Side-chain changes in a minibinder designed against a prefoldin subunit

The target is a prefoldin subunit from Agathobacter.

Target sequence: MTKGQCRTAITQNQQNIRQYNSQIAQLKNDIDELNRVKGKIVELQNTLADCKGASKAKLDSTTGLNNVSHKILSGIYDGMGNLLTGHPYTKVHNGLESAITTITNEIAKKQAQISNLNSSINNCNTQINNMNSEISRIEADEAQKAQKAATEKAKTNTKPKKKAKRKIRK

Starting binder sequence: SEEDAEELIAFLERYLSMFDKLEEFEDEDLSEDSAEFKSKFRKFLKENLSKLPPKVRKEVEERFLS

Folding the sequences together gives this model.
């Protein structure tokens, strides 16, 4: 390769790295937003579980008491707990579980994409290093040839006298 | 008792909090299911309104059924 070809390859690899880093930044932003949404879903799941646990605890604590107002309270708590076993509750519960699974899978896909982009950046850096080494090799060869040419020129400047002098006699 | 009424109101507030959080979630399928769930909650309260202590009944009518 020529030095010019090496420099062009370096510039192209540097440009590719910038593009890959931009894609990584976007993927990281996507993951941050997905984690934010996932956190809200987990909080909602916890609130649903809390309502269910509180209903059972209140039912348990009022069921053994032996007066009319506690029997009424027990019925209210039992009825409230039963709302968390019906069809609309079950659909909400299952929807939240499905959303968590979908988000978790999307995050994993984006993390794998970041890993692949980092590998591509590493390959670009390796190519840049190889091209810099090749430029150095070519420059060393050019310096060696220039030194050789200067040495040969010095020899011709110091030895031309053999043909310039004719022997004289008598 | 007053203590029982206050505990029941606090318990019902958990369901309000739950519905508020469900309403913040912008999934269309979840919104429809959440609305149906909230409707059953409100229906249950309406059907049992006369059984609630007077203080609780007032709170339910003002905060949970309005």
């Amino acid at each position: 390769m020529t030095k010019g070809q090496c420099r062009t390859a370096i510039t192209q690899n540097q440009q590719n790295i910038r593009q890959y880093n931009s894609q990584i930044a976007q993927l990281k932003n996507d993951i941050d937003e997905l984690n934010r949404v996932k956190g809200k879903i987990v909080e909602l799941q916890n609130t649903l579980a809390d309502c269910k646990g509180a209903s059972k605890a209140k039912l348990d604590s009022t069921t053994g008491l032996n007066n009319v107002s506690h029997k009424i309270l027990s019925g209210i708590y039992d009825g409230m707990g039963n709302l968390l076993t019906g069809h609309p509750y079950t659909k909400v519960h299952n929807g939240l579980e499905s959303a968590i699974t979908t988000i978790t899978n999307e995050i994993a896909k984006k993390q794998a994409q970041i890993s692949n982009l980092n590998s591509s950046i590493n390959n670009c850096n390796t190519q840049i290093n190889n091209m810099n080494s090749e430029i150095s090799r070519i420059e060393a060869d050019e310096a060696q040839k220039a030194q050789k040419a200067a040495t040969e020129k010095a020899k011709t400047n110091t030895k031309p006298k053999k043909k310039a002098k004719r022997k004289i006699r008598k | 008792s007053e203590e029982d009424a206050e505990e029941l109101i606090a318990f019902l507030e958990r369901y309000l909090s739950m519905f508020d959080k469900l309403e913040e979630f912008e999934d269309e399928d979840l919104s429809e299911d959440s609305a149906e769930f909230k409707s059953k909650f409100r229906k249950f309260l309406k059907e049992n309104l006369s059984k609630l202590p007077p203080k609780v009944r007032k709170e339910v009518e003002e905060r949970f059924l309005s």

All structures and outcomes here are computed predictions, and none comes from experiment.

(1) The first variant changes binder phenylalanine 41 to tyrosine. In the starting design, this second-helix residue rests against target Met80 and Leu83. The change is predicted to diminish binding sharply, and the starting design remains the running best. The model finds no reliable placement for the variant, perhaps because the added hydroxyl is hard to accommodate in greasy surroundings.

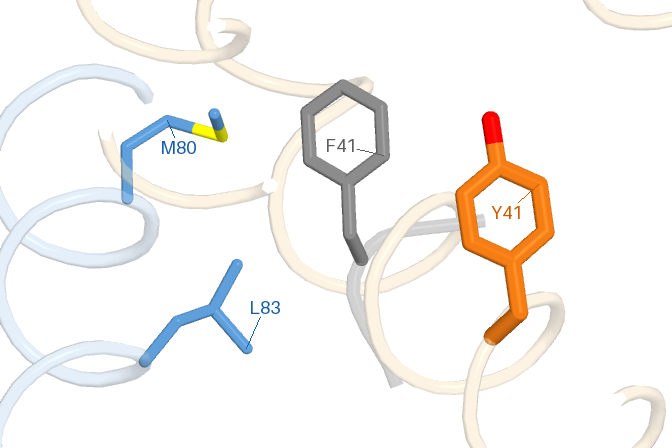
Phenylalanine 41 to tyrosine, overlaid on the earlier pose near target Met80 and Leu83, with the old side chain gray, the new one orange and target residues blue. The close-ups each come from a single predicted structure, whose polar contacts are dashed; a bond that most other predictions lack is treated as absent in the text.

(2) In the binder's first helix, phenylalanine 11 lies against target Ala54, Ser55, Tyr77 and Met80. Changing it to histidine is expected to help, and this variant becomes the running best. His11 keeps those contacts and adds a hydrogen bond to Ser55, although binder Phe41 loses touch with Met80. A compact, polar ring probably suits this partly polar site.

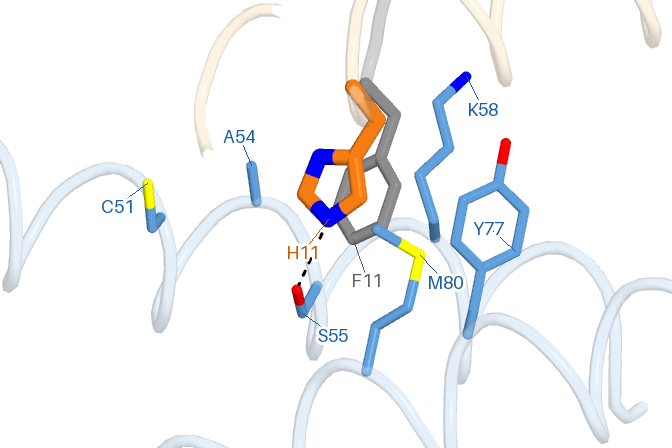
Phenylalanine 11 to histidine, with target Ala54, Ser55, Tyr77 and Met80.

(3) Binder leucine 12, a first-helix residue touching target Met80, is changed to glutamine. By the model, this variant is far less likely to bind, and Leu12 stays. No dependable complex emerges. An amide may be a poor substitute for hydrocarbon beside the methionine.

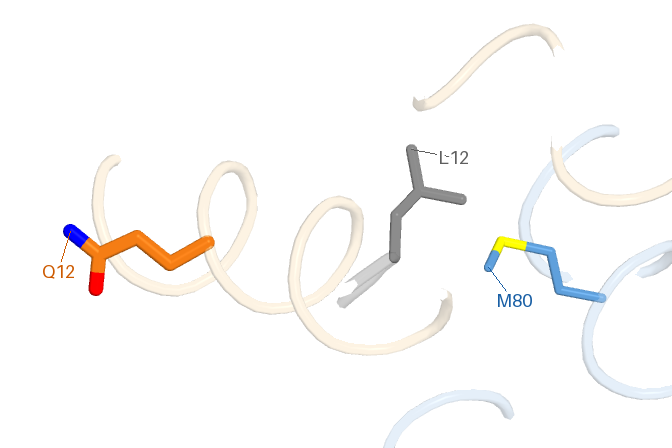
Leucine 12 to glutamine, overlaid on the earlier pose near target Met80.

(4) This variant changes phenylalanine 37 to leucine in the binder's second helix, where the ring meets target Leu83, Leu84, Pro88, Tyr89 and Val92. The change is predicted to boost binding and joins His11 in the running best. Leu37 retains only Pro88 and Tyr89, but binder Met18 now reaches target Leu84, and binder Lys40 hydrogen-bonds to the backbone of target His87. The smaller side chain may let its neighbors settle closer to the target.

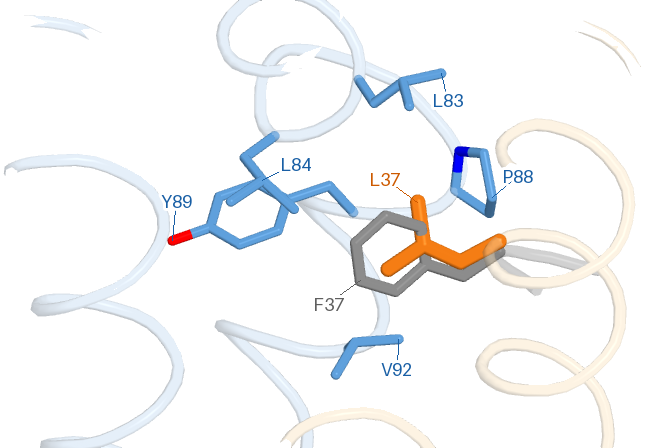
Phenylalanine 37 to leucine, with target Leu83, Leu84, Pro88, Tyr89 and Val92.

(5) Binder phenylalanine 44, in the second helix, covers target Ile76, Gly79 and Met80. A change to histidine is predicted to be harmless but no improvement, so Phe44 is kept. His44 stays against Ile76 and Gly79 and hydrogen-bonds to the Ile76 backbone, but gives up Met80. Either flat ring can plausibly lie over the shallow surface that a glycine leaves on a helix.

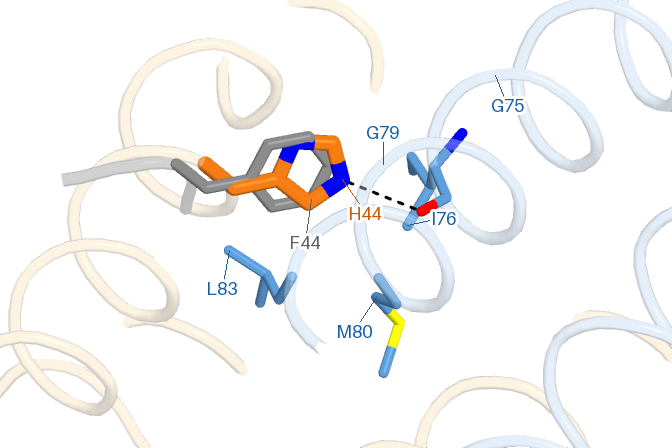
Phenylalanine 44 to histidine, with target Ile76, Gly79 and Met80.

(6) Near the start of the binder's first helix, aspartate 4 touches target Leu73 and is changed to glutamate. The computed effect is neutral, and the running best is unchanged. The longer side chain keeps Leu73 and reaches target His70 with a hydrogen bond. At the edge of the interface, competition from water may leave such a bond worth little.

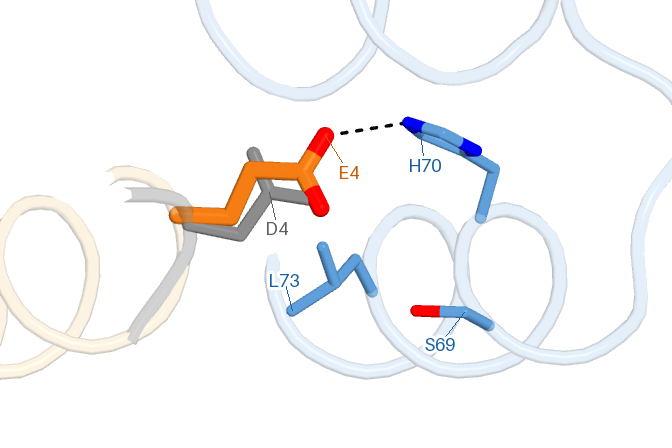
Aspartate 4 to glutamate, with target His70 and Leu73.

(7) Binder tyrosine 15 is changed to isoleucine. The first-helix tyrosine nestles among target Cys51, Met80 and Leu84, hydrogen-bonding to Ser55 and the Met80 backbone. The change is expected to hurt badly and is dropped. Ile15 only grazes Cys51 and Met80 and has no hydroxyl for the hydrogen bonds. New salt bridges from binder Asp33 and Glu36 to target Lys91 apparently cannot make up for the lost central anchor.

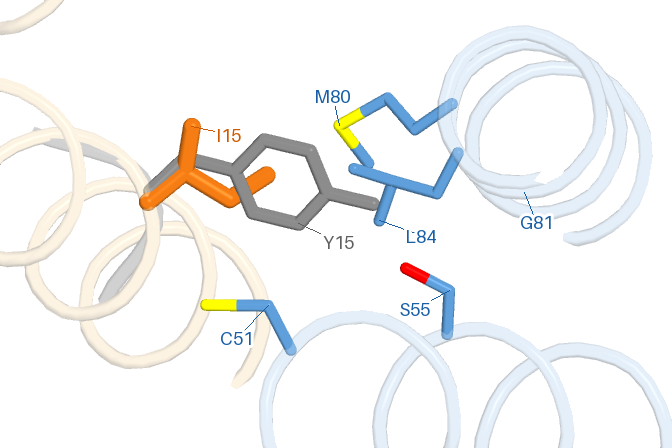
Tyrosine 15 to isoleucine, with target Cys51, Ser55, Met80 and Leu84.

(8) Binder tyrosine 15, with the same packing and hydrogen bonds to target Ser55 and Met80, is next changed to methionine. This is computed to be strongly unfavorable, and Tyr15 remains. Met15 contacts only target Leu84. Together with the isoleucine variant, this suggests that the site needs the ring, its hydroxyl or both, beyond simple hydrophobicity.

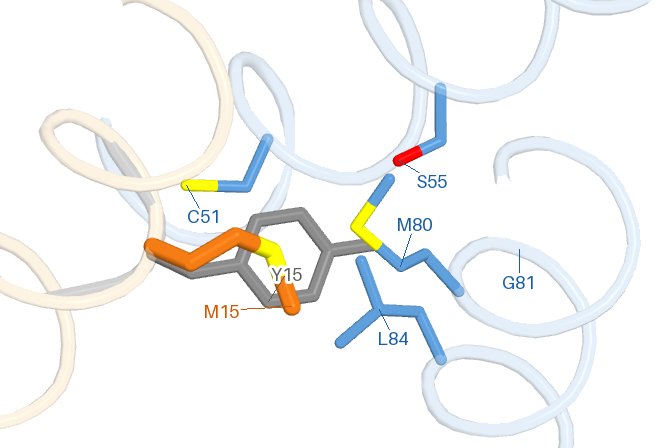
Tyrosine 15 to methionine, with target Cys51, Ser55, Met80 and Leu84.

(9) In the loop between the binder's helices, phenylalanine 25 leans on target Ile41. Changing it to proline is predicted to be harmful, and the running best stands. Pro25 makes no lasting contact with the target, and the bond from binder Lys40 to target His87 disappears. Proline's short reach may be responsible, as may the constraint it puts on the loop.

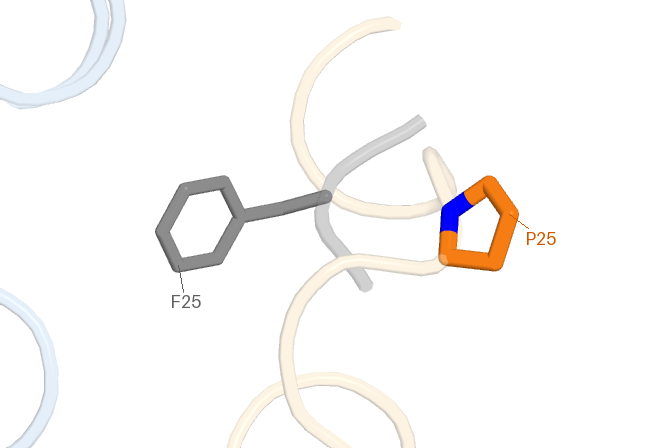
Phenylalanine 25 to proline, with the earlier binder overlaid on the new pose and no target residue near enough to draw.

(10) Binder phenylalanine 44, which lies over target Ile76, Gly79 and Met80, is changed to glutamine. The variant is much less likely to bind, by the model, and is set aside. Gln44 touches Gly79 and hydrogen-bonds to the Ile76 backbone, but no longer packs against Ile76 or Met80. Histidine makes the same bond without a penalty, so the missing ring is the likelier cause.

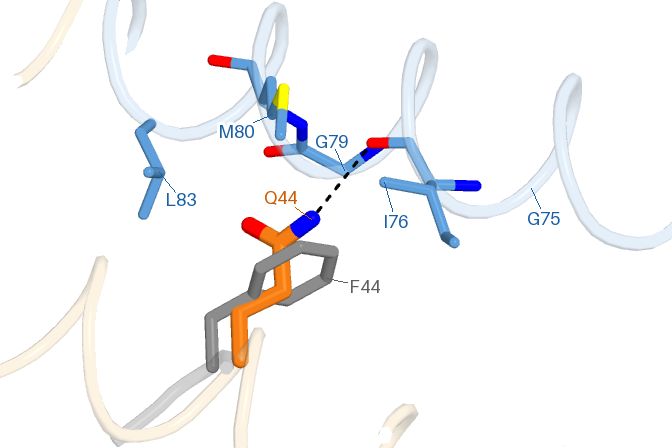
Phenylalanine 44 to glutamine, with target Ile76, Gly79 and Met80.

(11) At the end of the binder's second helix, lysine 51 just brushes target Ile72. A change to tryptophan is expected neither to help nor to hurt, and Lys51 is retained. Trp51 does settle against Ile72, but this peripheral contact seems to add little.

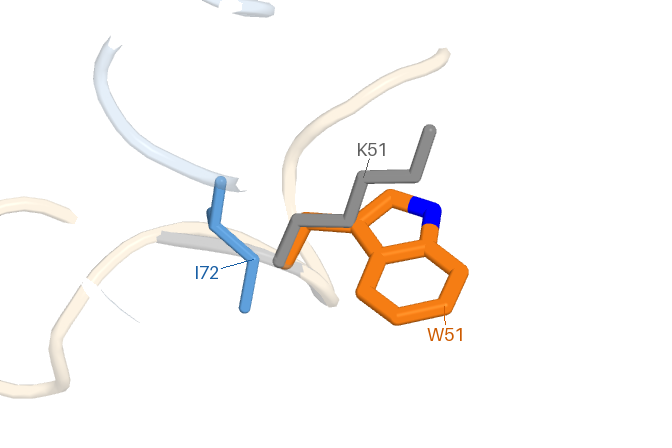
Lysine 51 to tryptophan, with target Ile72.

(12) This variant changes binder leucine 12, which rests on target Met80, to lysine. It is predicted to diminish binding severely and is not kept. As with glutamine, the model cannot place the binder with confidence. Both results suggest that polar groups, charged or not, are costly here, whether at the interface or in the binder's own core.

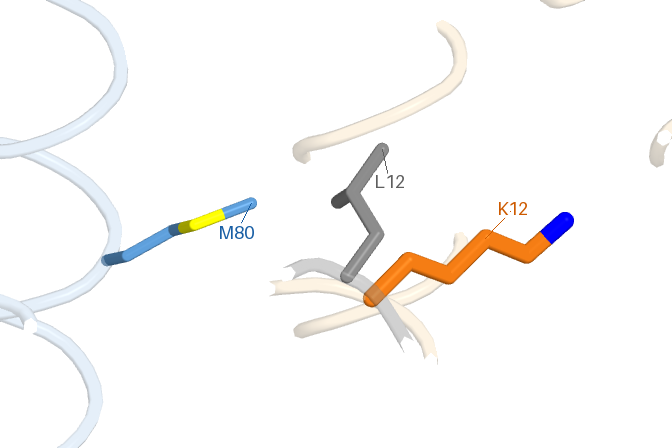
Leucine 12 to lysine, with target Met80.

(13) Late in the binder's first helix, leucine 22 contacts target Leu44 and is changed to tyrosine. Predicted binding is about the same, so Leu22 stays. Tyr22 keeps Leu44, hydrogen-bonds to its backbone and reaches target Val92 and Leu96. Meanwhile, binder Met18 loses target Leu84 and binder Lys21 loses its hydrogen bond to target Thr47, so gains and losses may cancel.

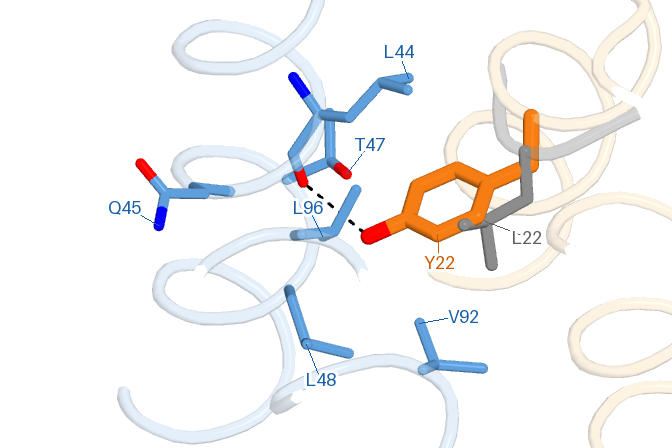
Leucine 22 to tyrosine, with target Leu44, Val92 and Leu96.

(14) Binder histidine 11 is changed to tyrosine. The histidine sits against target Ala54, Ser55, Tyr77 and Met80 and hydrogen-bonds to Ser55. The change is computed to be highly unfavorable, and His11 is kept. Tyr11 preserves all of this and adds target Lys58, but binder Arg14 and Tyr15 lose target Cys51, and binder Leu8 loses target Ile76. Longer than both histidine and phenylalanine, tyrosine may prop the helix away from the target.

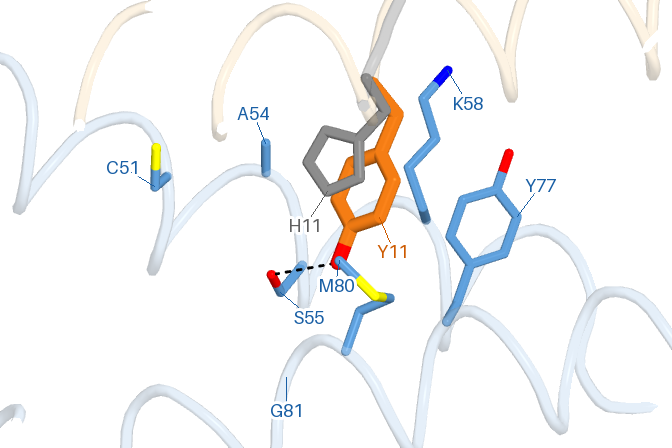
Histidine 11 to tyrosine, with target Cys51, Ala54, Ser55, Lys58, Tyr77 and Met80.

(15) Binder leucine 37, which touches target Pro88 and Tyr89, is changed to methionine. The model predicts a harmless change with no gain, leaving the running best as it is. Met37 keeps these contacts and reaches target Val92, which binder Leu30 gives up. The site appears to accept either aliphatic side chain more readily than the bulkier phenylalanine.

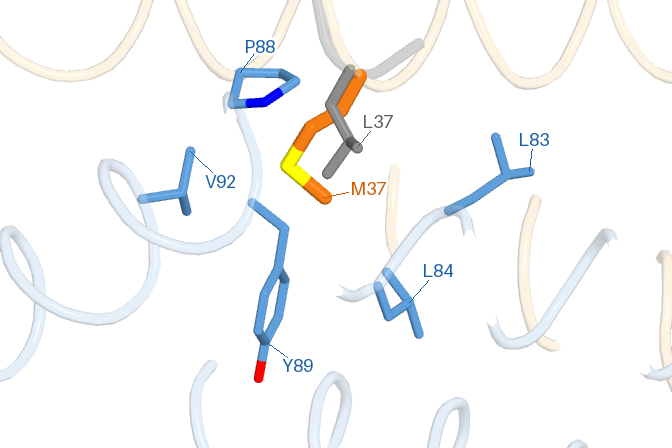
Leucine 37 to methionine, with target Pro88, Tyr89 and Val92.

(16) Binder phenylalanine 44, packed against target Ile76, Gly79 and Met80, is changed to isoleucine. This is expected to hurt, and the phenylalanine remains. Ile44 holds on to Gly79 and Met80 but loses Ile76. Since polar histidine is tolerated and greasy isoleucine is not, a flat shape seems to matter more than hydrophobicity alone.

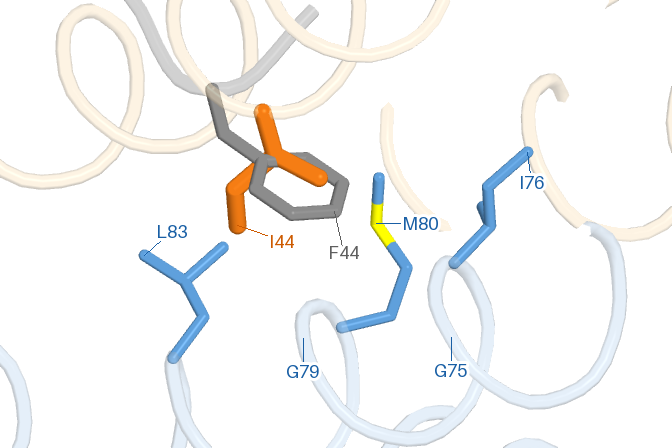
Phenylalanine 44 to isoleucine, with target Ile76, Gly79 and Met80.

(17) Binder phenylalanine 25, the loop residue against target Ile41, is changed to leucine. The change is computed to be neutral and is not carried forward. Leu25 trades Ile41 for target Leu44. Unlike proline, it still reaches the hydrophobic surface, which suggests that a ring is optional here.

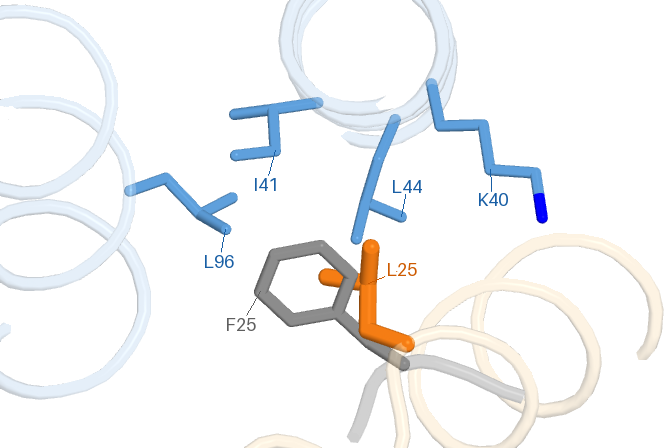
Phenylalanine 25 to leucine, with target Ile41 and Leu44.

The best design overall is variant 4, which combines phenylalanine 11 to histidine with phenylalanine 37 to leucine. By the model, it is far more likely to bind than the starting design, and its interface is predicted with confidence.

Final binder sequence: SEEDAEELIAHLERYLSMFDKLEEFEDEDLSEDSAELKSKFRKFLKENLSKLPPKVRKEVEERFLS

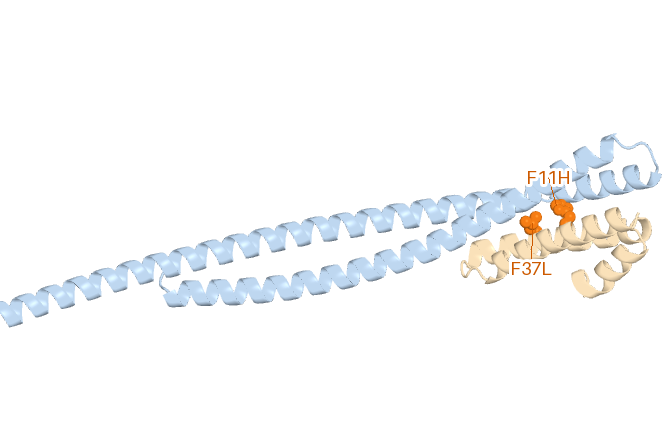
The final complex, with the target pale blue, the binder pale orange, and the changed side chains His11 and Leu37 as orange spheres.

The predictions favor a binder that closely surrounds target Met80 and its neighbors. In the first helix, they favor tyrosine at binder position 15, bonded to target Ser55 and the Met80 backbone, and a compact polar ring at 11, also bonded to Ser55. Position 12 does best with nonpolar leucine against Met80. In the second helix, they favor leucine or methionine at 37 against target Pro88 and Tyr89, phenylalanine at 41 beside target Leu83, and a flat ring at 44 over target Ile76 and Gly79. Loop position 25 suits a hydrophobic side chain that reaches target Ile41 or Leu44.

The model disfavors tyrosine at binder positions 11 and 41, polar side chains at 12, ringless replacements at 15 and 44, and proline at 25. Extra contacts from positions 4, 22 and 51 bring no clear predicted gain, so a close fit at the center appears to count for more than added contacts around the rim.